Nanobody design against an endodeoxyribonuclease

The target was an endodeoxyribonuclease, an enzyme that cuts within DNA strands. Its site was a mostly helical surface bearing acidic, aromatic, aliphatic and basic side chains. All structures and binding outcomes here were computed, and none was measured experimentally.

Target sequence: MSGLTIDMPLPPSVNNLFTNLKGGGRAKSAVYKAWIEEARWHVMIAWRNAGKPEWPAETPMRLDMRLGIEGRRRDCSNCVKAIEDLLVKNLPVPDDCWNDAGSWQRDETIPGLARVTIAALEQGGSG

Starting nanobody, numbered sequentially along the chain rather than by an antibody scheme: QVQLQESGGGLVQAGGSLRLSCAASGNIFSLNVMGWYRQAPGKEREFVAAITWSGASAYADSVKGRFTISRDNAKNTVYLQMNSLKPEDTAVYYCASPGYLYWGQGTQVTVSS

In the starting model, binder V33, F47, A50 and P98 surrounded target W41. Binder N32 and V33 met target E38, while binder T52 rested on target H42 and I45. Each mutant was made from the best design so far.

1. The first mutant carried N32Y and V33A in CDR1 and P98G in CDR3. Of the two, the start and this mutant, the better predicted binder was the mutant. Y32 lay against target E38, as N32 had. A33 kept the backbone hydrogen bond to target E38 and the contact with W41, but lost valine's packing on target E38 and H42. P98 had pressed on target W41, whereas G98 only grazed it, along with target E37 and E38. Smaller residues may have let the helix seat better, though no mutation was isolated. All three were carried forward.

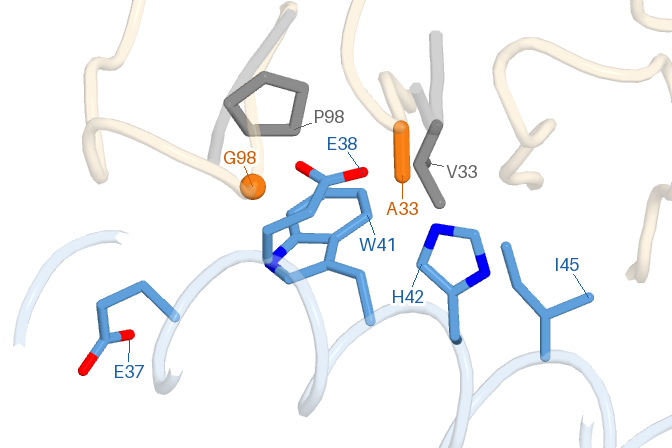
V33A and P98G near target E38, W41 and H42, with old side chains gray, new ones orange and target residues blue. Each close-up shows one of several predicted models, with close polar atoms joined by dashes; the description keeps to bonds found in a majority of the models.

2. T52R, Y59F and L101T, compared with the best design so far, gave far worse predicted binding. T52 had packed against target H42 and I45, Y59 had brushed target R48, and L101 had lacked a stable contact. The mutant could not be placed reliably and was dropped. A long, charged arginine may have fitted poorly where a compact threonine sat.

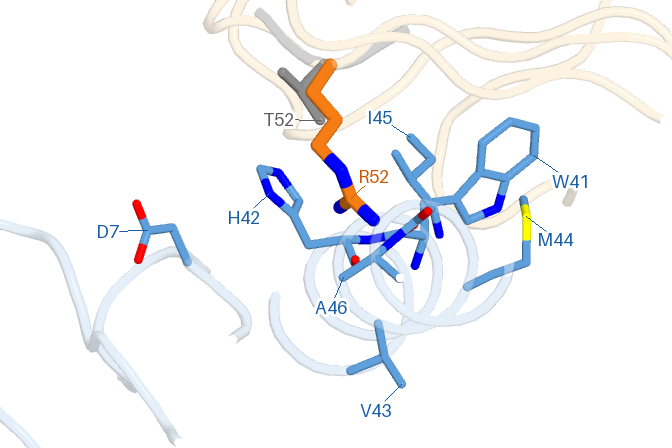
T52R, overlaid on the earlier pose, near target H42 and I45.

3. When M34F, I51Y and G98Y were introduced, predicted binding was greatly weakened. M34 and G98 had lightly touched target W41, and I51 had skimmed target I45. No dependable pose emerged, perhaps because these margins lacked room for aromatic rings.

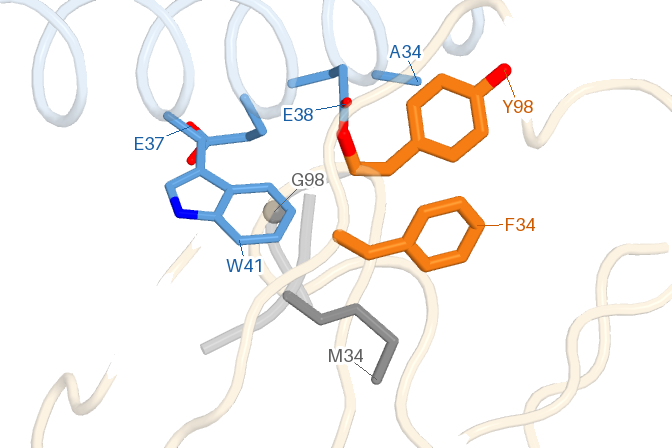
G98Y and M34F near target E37, E38 and W41.

4. This mutant modeled A50G, T52S and W53Y, which appeared to impair binding severely. A50 had rested on target W41 and I45, T52 on target H42 and I45, and W53 had grazed target H42 and L113. The new arrangement was uncertain. A50G and T52S each removed a methyl group, which may have cost nonpolar packing.

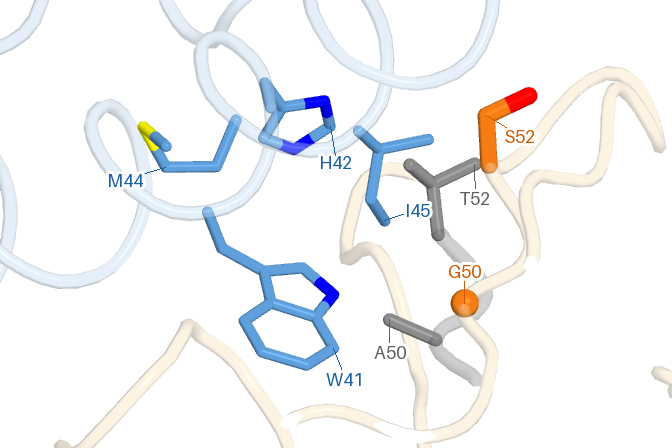
A50G and T52S near target W41, H42 and I45.

5. Between the Y32E, A33V, S57L mutant and the best design so far, the latter was predicted to bind far better. Y32 had lain on target E38 and A33 on target W41, while the backbones of binder A33 and S57 had hydrogen-bonded to target E38 and N49, respectively. The mutant had no reliable placement. Repulsion between the new glutamate and target E38 was one plausible cause.

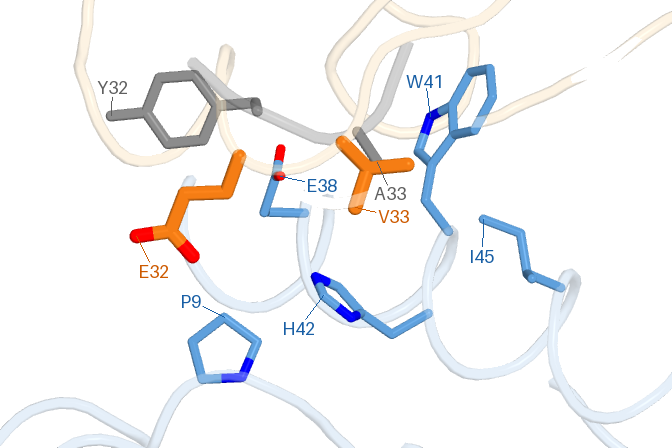
A33V and Y32E near target E38, W41 and H42.

6. For A58S, S97T and G99P, predicted binding came out far worse than for the best design so far. A58 had packed against target I45, S97 had skimmed target W41, and the G99 backbone had hydrogen-bonded to target E38. The new contacts were unresolved, but proline lacks an amide hydrogen and could not have donated such a bond.

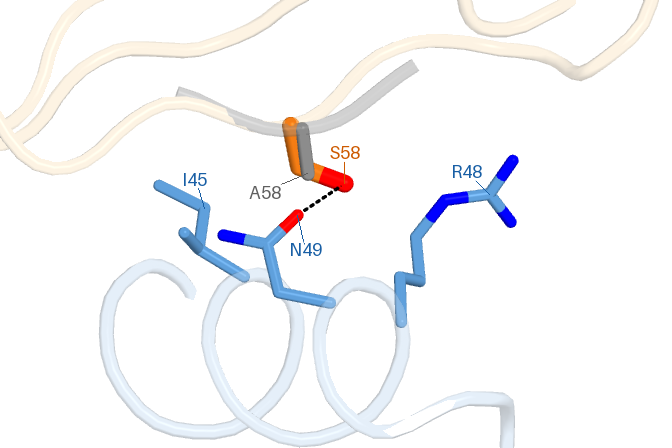
A58S near target I45, R48 and N49.

7. With Y32N, A33V and S57T introduced, modeled binding was sharply weakened. The first two restored starting residues beside target E38 and W41, and the third added a branch where the binder backbone met target N49. No trustworthy pose remained. Because N32 and V33 had both made contacts in the start, the contacts alone did not explain so large a loss.

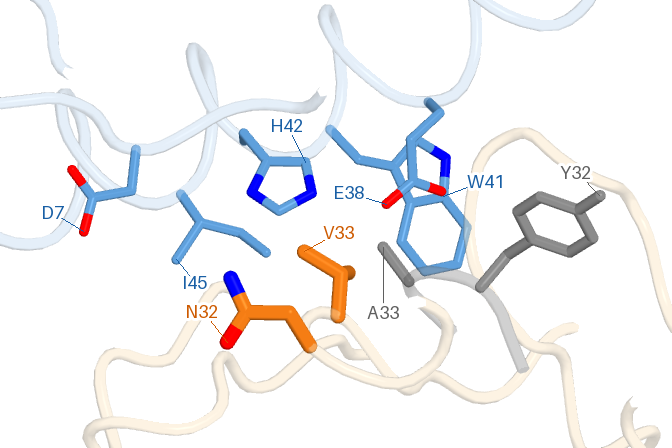
A33V and Y32N near target E38, W41 and H42.

8. Modeled next were L31G, Y100T and L101F, which appeared to enhance binding. None of the old residues had touched the target consistently. G31 now brushed target E38, T100 still had no lasting contact, and F101 lay against target K33 and E37. Their separate contributions were unknown, and all three were carried forward.

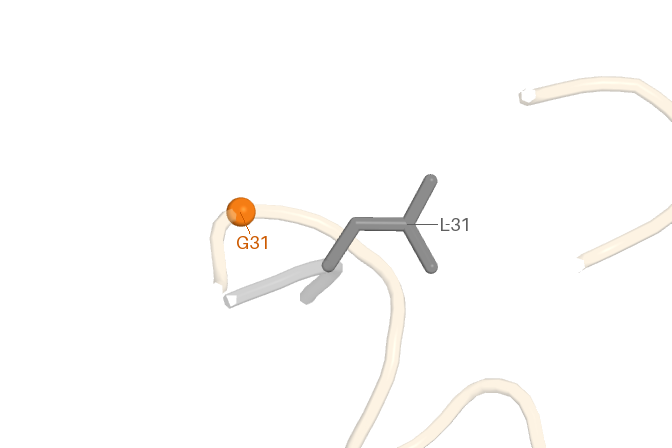
L31G, with no target residue near enough to be drawn.

9. Of the A33I, A56R, A58V mutant and the best design so far, the latter was by far the better predicted binder. A33 had sat against target W41, A58 against target I45 and R48, and A56 at the edge of target I45. The mutant found no convincing pose, possibly because branched side chains crowded the spaces that A33 and A58 had filled.

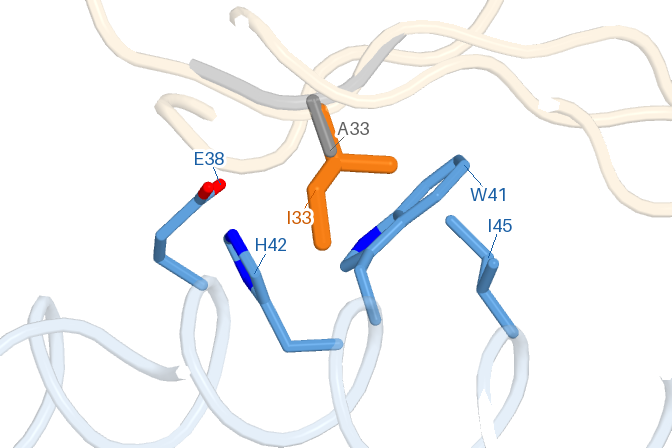
A33I, overlaid on the earlier pose, near target E38, W41 and H42.

10. T52Q, S97W and G98K were computed to make binding far worse. T52 had rested on target H42 and I45, while S97 and G98 had just reached target W41. The new interface could not be defined. All three replacements were larger, so crowding was a reasonable inference.

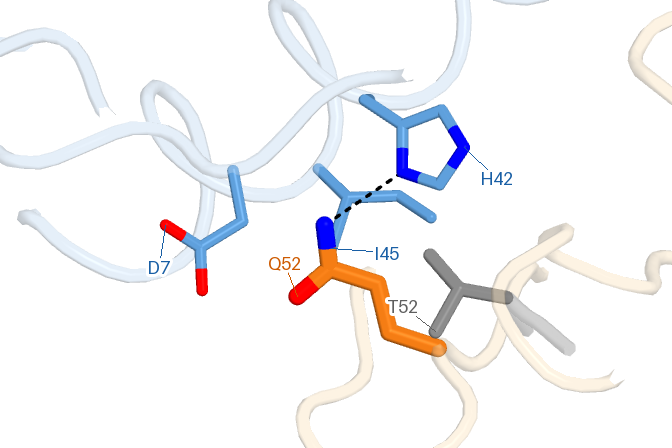
T52Q near target D7, H42 and I45.

11. When G35L, S97P and G98A were introduced, predicted binding fell steeply. All three original residues had bordered target W41 with little contact, and the mutant's position was uncertain. Leucine may have taken space that the tryptophan needed, or proline may have reshaped CDR3.

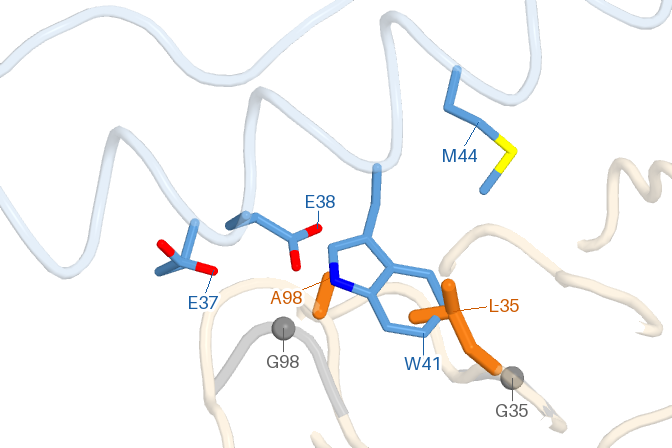
G98A and G35L, overlaid on the earlier pose, near target E38, W41 and M44.

12. F101A was modeled alone, and it appeared to improve binding. The phenylalanine had packed against target K33 and E37, whereas alanine made no persistent contact, so the contacts did not explain the gain. The result did suggest that the ring's packing in mutant 8 had been dispensable. A101 was carried forward.

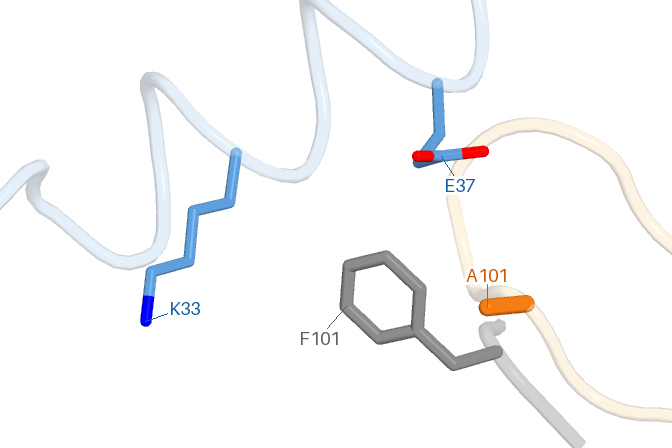
F101A near target K33 and E37.

13. Between the T52S, A58V, G99D mutant and the best design so far, the predictions strongly favored the latter. T52 had contacted target H42, A58 had contacted target I45 and R48, and the G99 backbone had bonded to target E38. No reliable complex was obtained. Aspartate may have been repelled by target E37 and E38, although T52S and A58V had each appeared in an earlier losing mutant.

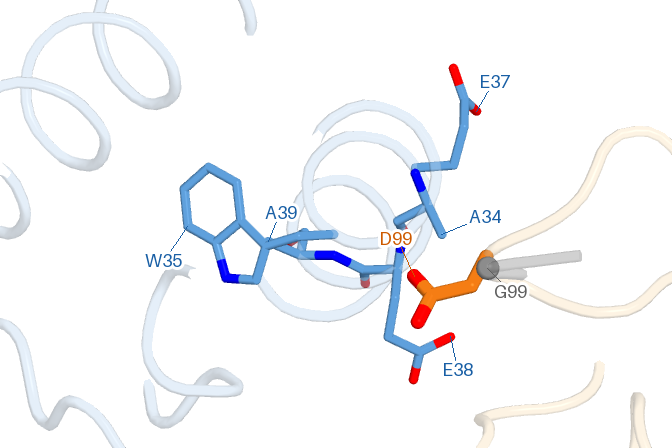
G99D, overlaid on the earlier pose, near target A34, E37 and E38.

14. With A33R, A96W and G99Y, computed binding was far worse than in the best design so far. Both alanines had lain against target W41, and the backbones of binder A33 and G99 had hydrogen-bonded to target E38. The mutant could not be positioned with confidence. Its bulky side chains probably prevented the close approach those bonds required.

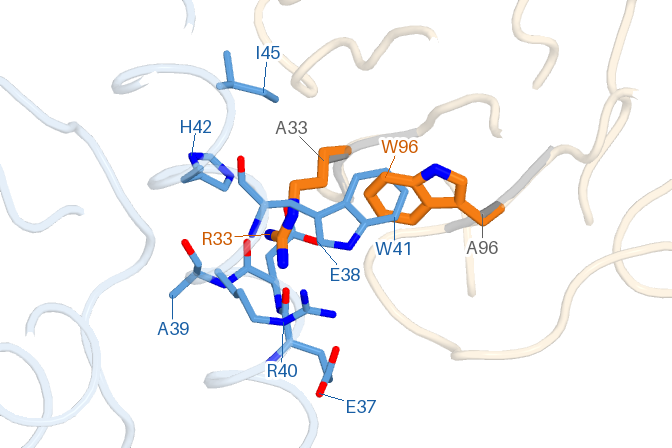
A33R and A96W, overlaid on the earlier pose, near target E38, W41 and H42.

15. Introducing Y32K, Y59W and G98L greatly weakened predicted binding. Y32 had leaned on target E38, Y59 had brushed target R48, and G98 had skirted target E37, E38 and W41. Lysine could in principle have paired with the glutamate, but no credible pose supported this, and added bulk at binder position 59 or 98 may have interfered.

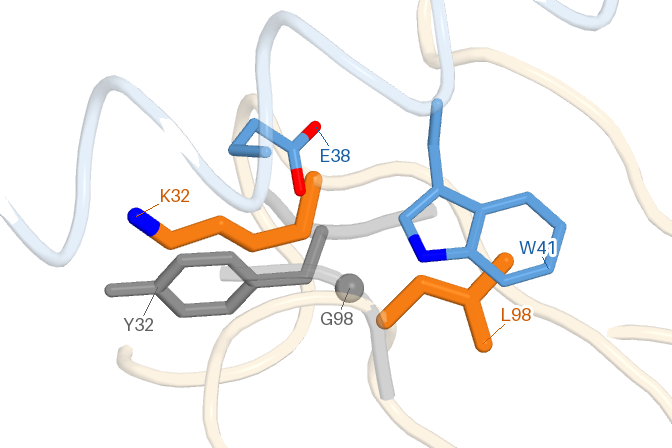
Y32K and G98L near target E38 and W41.

16. Modeled here were G35F, T52Y and G98Y, which appeared to impair binding heavily. Both glycines had lightly touched target W41, and T52 had rested on target H42. The new pose was unresolved. Three added rings likely overfilled the space around the target's own aromatic side chains.

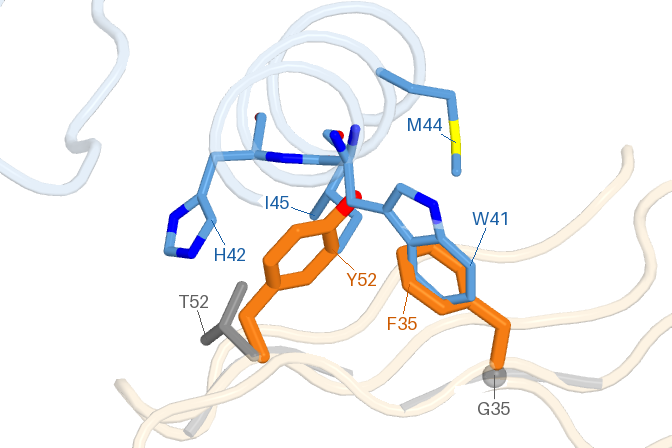
T52Y and G35F, overlaid on the earlier pose, near target W41, H42 and I45.

17. Of the Y32H, Y59N, G98A mutant and the best design so far, neither was predicted to bind clearly better. H32 kept tyrosine's packing on target E38 and added a hydrogen bond to it, while N59 grazed target R48 as Y59 had. A98 packed on target E38 and W41, which glycine had only brushed, but the binder's G99 backbone bond to target E38 was lost. Gains and losses may have canceled, and the mutations were not kept.

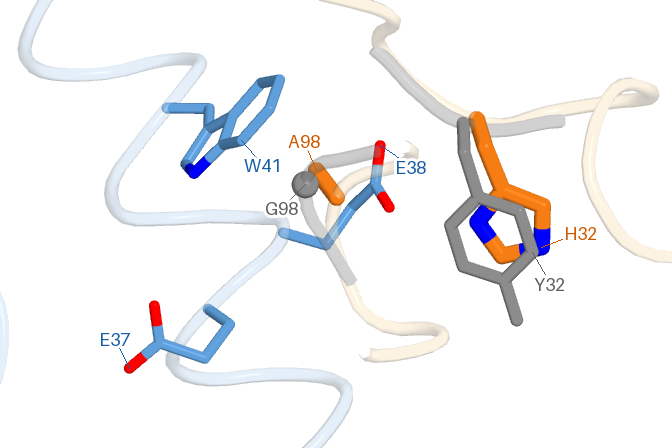
G98A and Y32H near target E37, E38 and W41.

The best design overall was mutant 12, carrying L31G, N32Y, V33A, P98G, Y100T and L101A. It was predicted to bind far better than the start, with a confidently modeled interface.

Final sequence: QVQLQESGGGLVQAGGSLRLSCAASGNIFSGYAMGWYRQAPGKEREFVAAITWSGASAYADSVKGRFTISRDNAKNTVYLQMNSLKPEDTAVYYCASGGTAYWGQGTQVTVSS

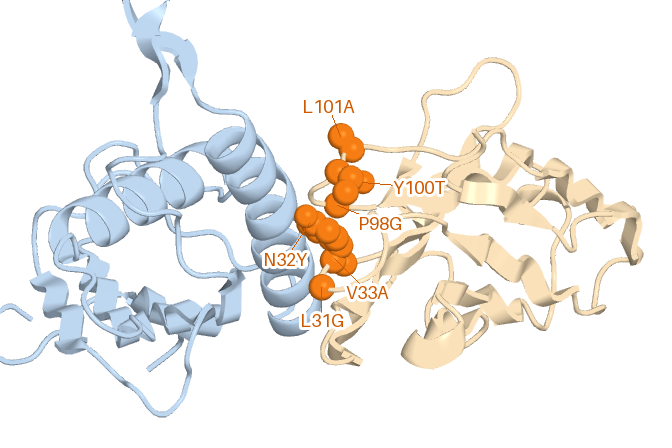
The final complex, with the target pale blue, the binder pale orange and side chains that differ from the start as orange spheres.

The predictions favored a binder that left room for target W41, with small alanines at positions 33, 50 and 96, framework Y37 alongside, and glycines nearby at 35 and 98. Alanine at 98 was tolerated in one combination. Target E38 was held by backbone hydrogen bonds from binder A33 and G99 and by a ring at position 32, where histidine also appeared workable. Farther along the helix, binder T52 met target H42, binder A58 met target I45 and R48, and the binder's S57 backbone bonded to target N49. In the unmutated framework, F47 covered target M44 and R48, and D61 formed a salt bridge with target K52. At binder position 101, alanine was preferred to phenylalanine.

The predictions disfavored mutants with bulky residues at binder positions 33, 35 or 96 to 99, acidic residues beside target E38, or replacements of binder T52, S57, A58 or G99. These mutations all came in combinations, so each individual caution remained an inference.